# Nanobody substitutions against a Streptomyces peptidoglycan binding-like domain

The target is the peptidoglycan binding-like domain-containing protein from Streptomyces; the sequence shown may be one domain of it.

Target sequence: MRDPTAPPALGRGDRGPDVVELELRLTQLGLYGRQPRGTYNEGVEDAVMRYQWTRGIRPDDYGVYDAETRQRLESETTAP

Starting nanobody: QVQLVESVGGLVQPGDSLRLSCAASGPISSIPEMAWFRQVPGKEREFVSHISSDGDTDYADSVEGRFTISRDSAKRTVYLQMNTLAPEDTAAYYCAALIREVKSPSDYTIKESWGQGTLVTVSS

In silico complex, binder last:
Amino acid sequence: MRDPTAPPALGRGDRGPDVVELELRLTQLGLYGRQPRGTYNEGVEDAVMRYQWTRGIRPDDYGVYDAETRQRLESETTAP
Amino acid sequence: QVQLVESVGGLVQPGDSLRLSCAASGPISSIPEMAWFRQVPGKEREFVSHISSDGDTDYADSVEGRFTISRDSAKRTVYLQMNTLAPEDTAAYYCAALIREVKSPSDYTIKESWGQGTLVTVSS
Repeated sequence: MRDPTAPPALGRGDRGPDVVELELRLTQLGLYGRQPRGTYNEGVEDAVMRYQWTRGIRPDDYGVYDAETRQRLESETTAP
Repeated sequence: QVQLVESVGGLVQPGDSLRLSCAASGPISSIPEMAWFRQVPGKEREFVSHISSDGDTDYADSVEGRFTISRDSAKRTVYLQMNTLAPEDTAAYYCAALIREVKSPSDYTIKESWGQGTLVTVSS
């Protein structure tokens, strides 16, 4: 089901404050250890993939920050 | 597809060590992400340890300092050295791999593969 007001998925090559927020939330869980750069590079992709894998999330595309992954990550982290 | 073959587990005493291995075979075009999970009957499978394609390692809090993940120089076999085993470490241990299959610089898929599991029992 699509929600036209929901943020779009984030993936390799995306930039901006949504990526910074993702980096900070992954850092809260110890899954990302680099300074936030606001660029969805291979390091961010790997961290998202590890989050999905270790939480049992079975996404259509591993390493893509989709709605299910966002919902789960936001539920266990604090807004930075 | 990539197949993962785990070593035989065992029955050990508290405080003992055991080393598990997992060998990947089949078509691998890139160095995989590899991990160990474990499952106690009646509970959800839980993360134990991970080694990235770049060699970075990560551990669940419950095993950090006691377990060590490593990979051989050919990058097809991952090991889990389990020291200071306790009864709570009793579980079926599964190795897993995520393999990035690159179709083009901007187009790839990630494939998941799992071993069949091996039983480790630590007597109480």

Every structure here is computed, and every change in binding is a model's forecast rather than a laboratory result. Residues are numbered sequentially along each chain as shown, not by an antibody scheme.

## A35F

The first variant swaps a small CDR1 alanine for phenylalanine, and it is predicted to be damaging. The starting design therefore remains the template. Neither version has a reliable modelled placement on the target, so contacts cannot explain the result. All that can be said is that phenylalanine is much bulkier than alanine.

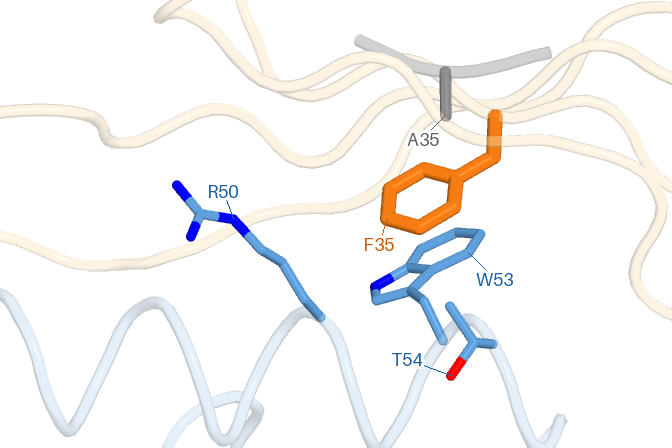
A35F near target residues R50, W53 and T54, with the old side chain in gray, the new one in orange and the target in blue. Throughout, dashed lines are the polar contacts of just the one model drawn; only those that persist from model to model count as bonds in the text.

## S52Q

In CDR2, S52Q is predicted to be tolerated, with no clear gain, and the template stays as it was. Q52 is modelled lying against target R50 and hydrogen-bonding to it. The template still has no dependable placement, so there is no earlier contact to compare. One polar contact with R50 is apparently not enough to improve the prediction.

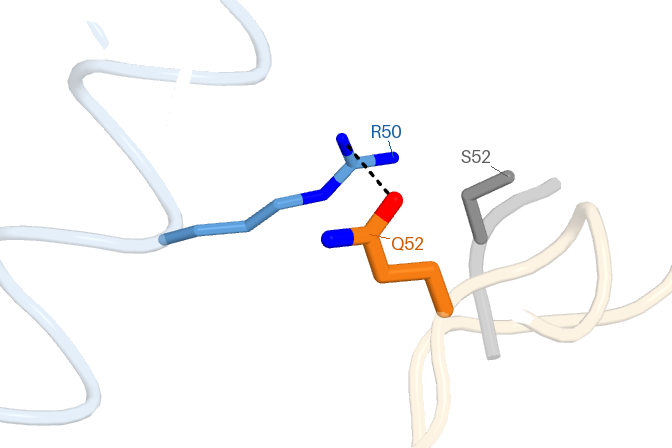
S52Q beside target residue R50.

## P32R, S53R and D58Y

This variant combines one CDR1 substitution, P32R, with two in CDR2, S53R and D58Y. Together they are predicted to be advantageous, and the triple variant becomes the template. The model now offers specific contacts: R32 forms salt bridges with target E45 and D46, while Y58 rests against L31 and R50 and hydrogen-bonds to R50. R53 makes no lasting contact. Placing a positive charge by an acidic patch probably helps, but the three changes were not separated.

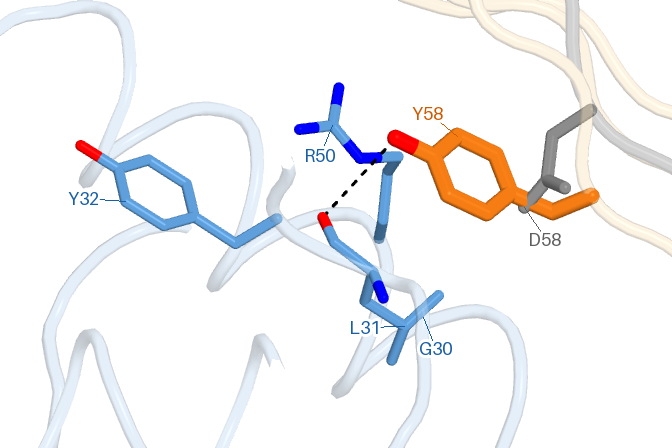
D58Y near target residues G30, L31, Y32 and R50.

## R32L and I110L

R32L in CDR1 is paired here with I110L in CDR3, and the pair is predicted to be damaging. The template is unchanged. In it, R32 bridges to E45 and D46, and I110 sits against target M49 and Y62; the variant has no reliable placement. Leucine cannot replace arginine's charge, which may be part of the problem, though the share owed to I110L is unknown.

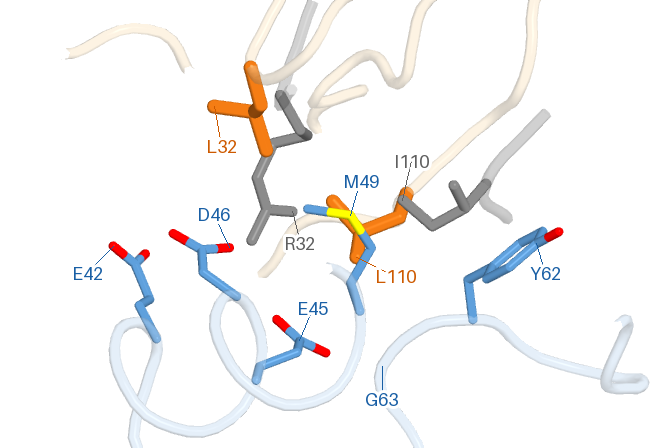
R32L and I110L near target residues E42, E45, D46, M49, Y62 and G63.

## D56E and Y58L

Two CDR2 substitutions, D56E and Y58L, are predicted to be tolerated together, so the template is kept. Neither D56 nor E56 has a lasting target contact. Y58 gives up its contacts with L31 and R50, and L58 leans on T54 instead. Elsewhere, binder Y108 comes to rest on E45 while binder H50 leaves W53. Leucine is still sizeable and greasy, which may be why the loss of tyrosine costs so little.

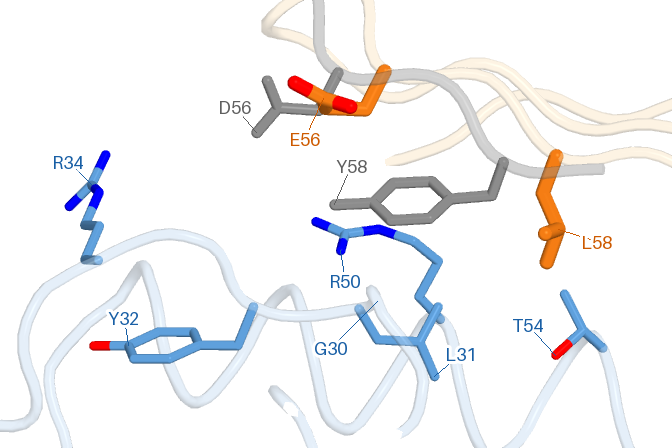
D56E and Y58L near target residues G30, L31, Y32, R34, R50 and T54.

## Y108K

Replacing the CDR3 tyrosine with lysine, Y108K, is predicted to be tolerated, and the template does not change. Y108 hydrogen-bonds to target E45, whereas K108 has no lasting contact. The binder's R100 now forms a salt bridge with E45, and R32 lies against E42. This new pairing of opposite charges may make up for the lost hydrogen bond.

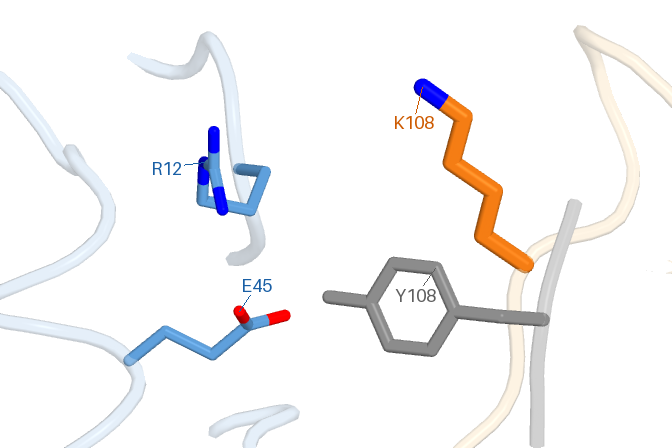
Y108K near target residues R12 and E45.

## Y58M

Y58M tests CDR2 position 58 alone and is predicted to be tolerated; the template stands. M58 keeps the contact with L31 but loses both the contact and the hydrogen bond with R50. As with Y58L, Y108 settles on E45 and H50 moves off W53. A flexible, nonpolar side chain seems able to do much of tyrosine's work beside L31.

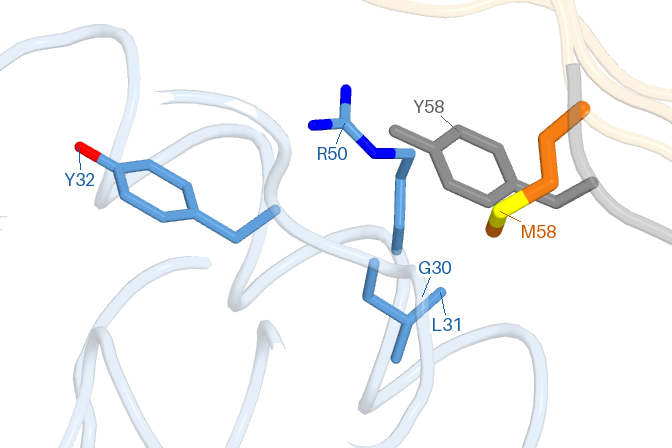
Y58M near target residues G30, L31, Y32 and R50.

## E33I

In CDR1, E33I is predicted to be advantageous and becomes part of the template. E33 has a mixed role: it forms a salt bridge with target R50 and touches W53, but its negative charge lies close to that of D46. I33 instead rests against M49, R50 and W53. Trading a repelled charge for a nonpolar side chain among largely nonpolar neighbors is a plausible reason for the gain, even though the salt bridge disappears and Y58 loses its contacts with R50.

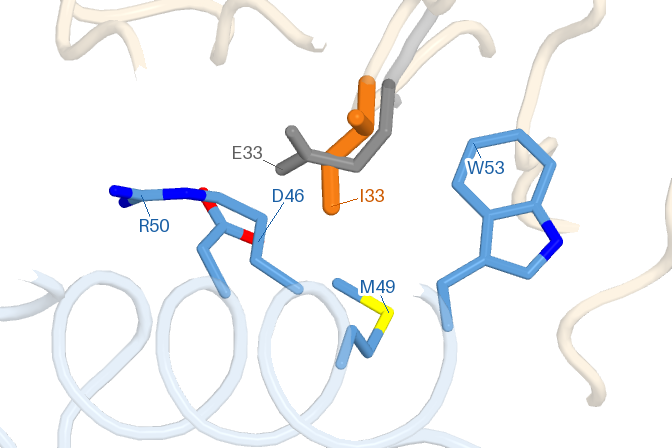
E33I near target residues D46, M49, R50 and W53.

## R32K

R32K, a like-for-like charge change in CDR1, is predicted to be tolerated, and the template is retained. R32 forms salt bridges with E42, E45 and D46 and lies against E42 and M49, despite having target R12 nearby with the same charge. K32 keeps the bridges to E42 and D46 and the contact with M49. Preserving the positive charge probably preserves most of the attraction to this acidic patch.

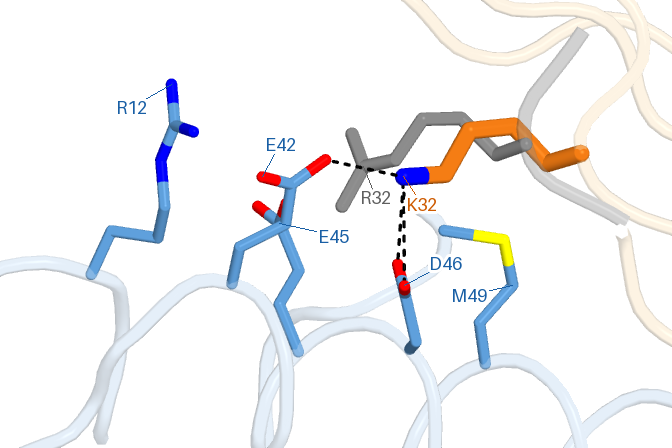
R32K near target residues R12, E42, E45, D46 and M49.

## A35Y, A96W and A97V

This variant enlarges three alanines: A35Y in CDR1, and A96W and A97V in CDR3. The combination is predicted to be severely damaging, so the template is not altered. A35 and A96 both sit against target W53, and A97 just reaches it. With the larger side chains, the model loses its reliable placement. Crowding around W53 is a reasonable inference, but the combination cannot show which residue is responsible.

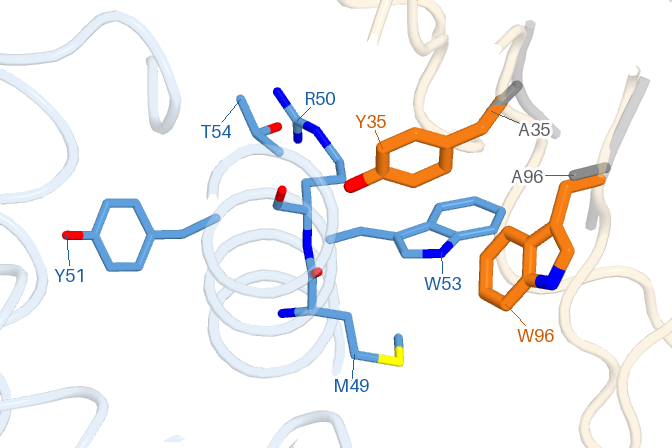
A35Y and A96W laid onto the earlier design's pose, near target residues M49, R50, Y51, W53 and T54.

## D54E, Y58N and L98N

D54E and Y58N in CDR2 are joined by L98N in CDR3. The set is predicted to be severely damaging, and the template remains. D54 forms a salt bridge with target R34, Y58 rests against G30, L31 and T54, and L98 covers M49, W53 and Y62. None of these contacts can be relied on in the variant. Putting polar asparagine at two nonpolar contact points may weaken the interface, although the individual effects are not resolved.

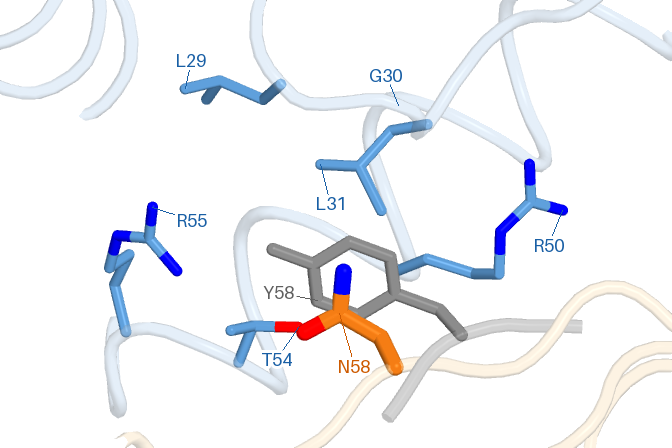
Y58N near target residues L29, G30, L31, R50, T54 and R55.

## A96Y

Here A96Y in CDR3 is tested by itself, and it is predicted to be severely damaging. The template carries on with A96, which lies against target W53. The variant has no trustworthy placement. Tyrosine is far larger than alanine, so a lack of room beside W53 is the likeliest reading.

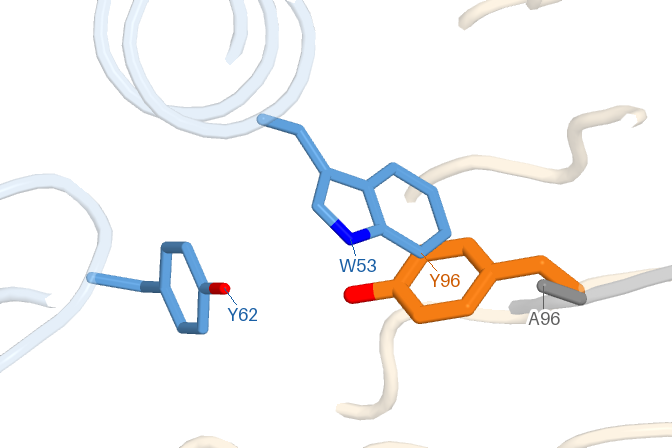
A96Y laid onto the earlier design's pose, near target residues W53 and Y62.

## Y58F and L98A

Y58F in CDR2 and L98A in CDR3 are predicted to be damaging as a pair, leaving the template in place. F58 still touches L31 but no longer G30 or T54. A98 stays near M49 and W53 but no longer reaches Y62. The shorter alanine may leave part of this nonpolar surface uncovered. R32 also loses its salt bridge with E42, so the blame cannot be assigned to one substitution.

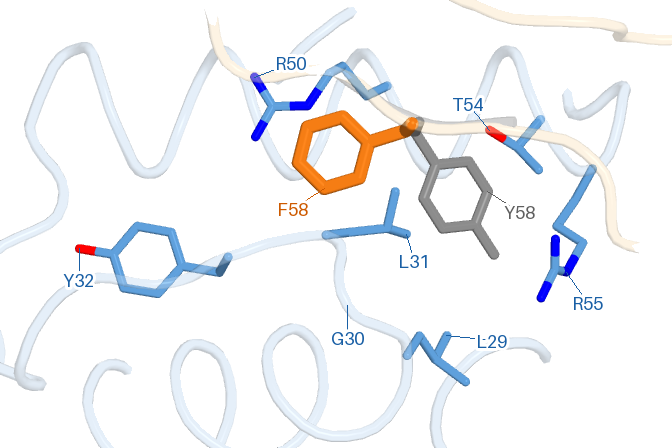
Y58F near target residues L29, G30, L31, Y32, R50, T54 and R55.

## R32P, I33Q and M34T

Three neighboring CDR1 residues change in R32P, I33Q and M34T, a combination predicted to be damaging. The template is therefore kept. P32 has none of R32's lasting contacts with the acidic patch. I33 leaves M49, R50 and W53, while Q33 touches and hydrogen-bonds to D46; T34 only grazes W53. The binder's R53 gains a salt bridge with D46, but this apparently does not compensate for the lost charge and nonpolar contact.

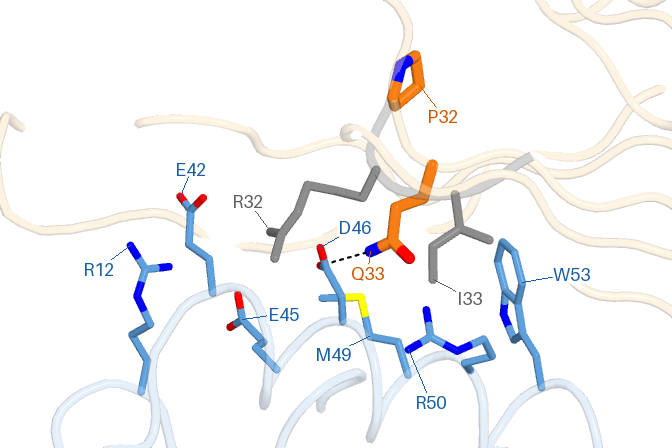
R32P and I33Q near target residues R12, E42, E45, D46, M49, R50 and W53.

## H50D and T109I

H50D in CDR2 and T109I in CDR3 are predicted to be advantageous together, and both enter the template. H50 hydrogen-bonds to T54 and to the backbone of target R50; D50 instead forms a salt bridge with the R50 side chain. I109 rests on D61, where T109 had no lasting contact. The opposite charges of D50 and R50 offer a likely reason, but T109I may contribute too.

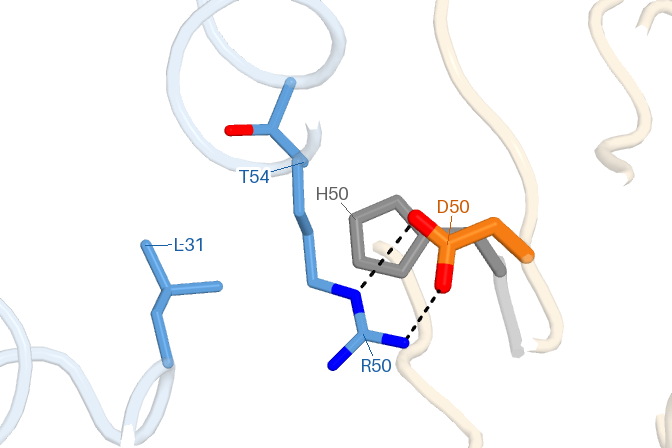
H50D near target residues L31, R50 and T54.

## D50H and E112P

D50H restores histidine in CDR2, while E112P changes CDR3. The pair is predicted to be damaging, and the template keeps D50 and E112. H50 still touches R50 and hydrogen-bonds to T54, but the D50 salt bridge is gone, as is D56's salt bridge with R50. P112 retains contact with Y62 but loses E112's hydrogen bond to it and salt bridge with R58. Weaker charge pairing at R50 may matter, though E112P clouds the comparison.

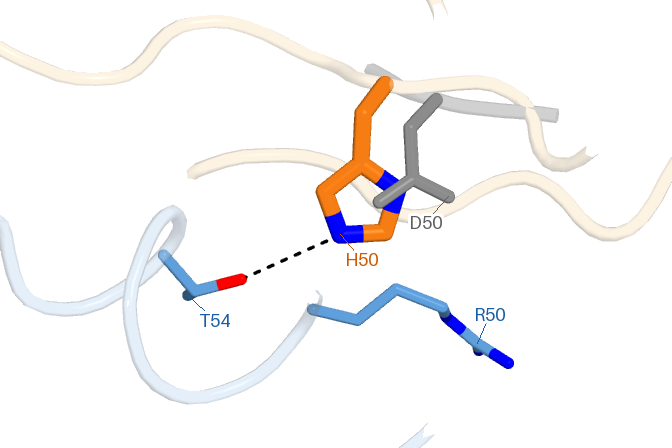
D50H near target residues R50 and T54.

## E112A

E112A, a single CDR3 substitution, is predicted to be advantageous and joins the template. This is surprising from the local contacts: E112 has a salt bridge with R58 and a hydrogen bond to Y62, while A112 only rests against Y62. Elsewhere, D50 gains contact and a hydrogen bond with W53. The contacts do not clearly explain the improvement.

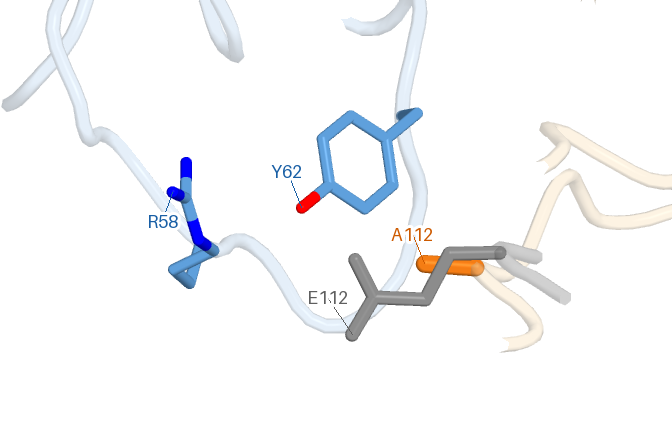
E112A near target residues R58 and Y62.

## R32N, T57K and L98V

This variant joins R32N in CDR1, T57K in CDR2 and L98V in CDR3. It is predicted to be severely damaging, and the template is unchanged. R32's salt bridges with E42, E45 and D46, and L98's contacts with M49, W53 and Y62, have no reliable counterpart. T57 only grazes R50 to begin with. Losing the charge of R32 is a plausible contributor, but the three effects remain tangled.

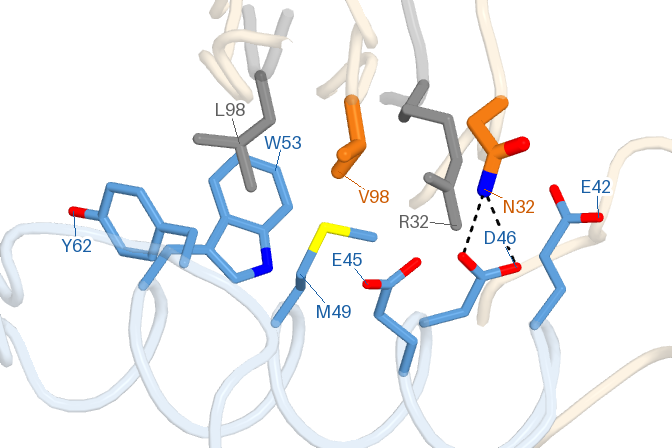
R32N and L98V near target residues E42, E45, D46, M49, W53 and Y62.

## The best design

The overall best is the template carrying P32R, E33I, H50D, S53R, D58Y, T109I and E112A. Its predicted improvement over the starting nanobody is large, and its modelled interface is confident.

Final nanobody: QVQLVESVGGLVQPGDSLRLSCAASGPISSIRIMAWFRQVPGKEREFVSDISRDGDTYYADSVEGRFTISRDSAKRTVYLQMNTLAPEDTAAYYCAALIREVKSPSDYIIKASWGQGTLVTVSS

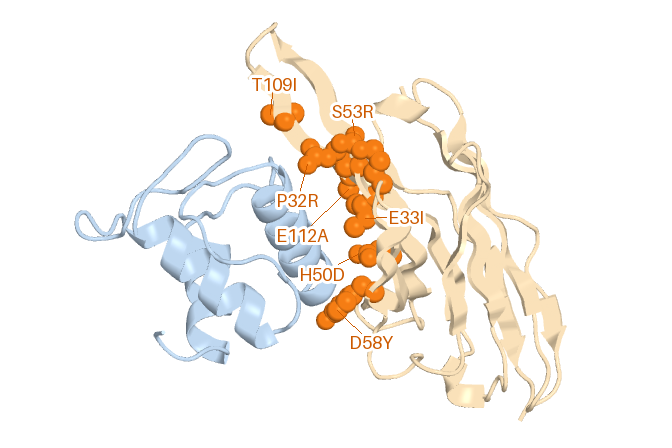
The whole final complex, with the target in pale blue, the binder in pale orange and the side chains that differ from the start as orange spheres.

## What this target wants from a binder

The predictions favor a positive charge at position 32, facing target E42, E45 and D46. Lysine is tolerated in place of arginine, while leucine, proline and asparagine appear only in damaging combinations. Next to it, position 33 favors a nonpolar side chain near W53: E33I helps on its own, whereas I33Q is damaging only as part of a set.

Around W53, small residues look safest at positions 35 and 96. A96Y alone is severely damaging; A35F is also damaging alone, though it was tested before the design had a reliable placement. L98 covers M49, W53 and Y62, and every combination that replaces it does worse, but its own effect is never isolated.

Across from target R50, an acidic residue at position 50 fits the results in both directions, always with another substitution present. Position 58 is more forgiving: methionine alone is tolerated, as is leucine alongside D56E, so tyrosine is useful but not strictly required. At position 112, alanine is favored over glutamate, a reminder that more polar contacts need not mean stronger predicted binding.

The broad recipe is positive charge for the acidic patch, negative charge for R50, and nonpolar side chains of the right size around M49, W53 and Y62. The main things to avoid are bulk at position 96 and, more tentatively, loss of charge at position 32.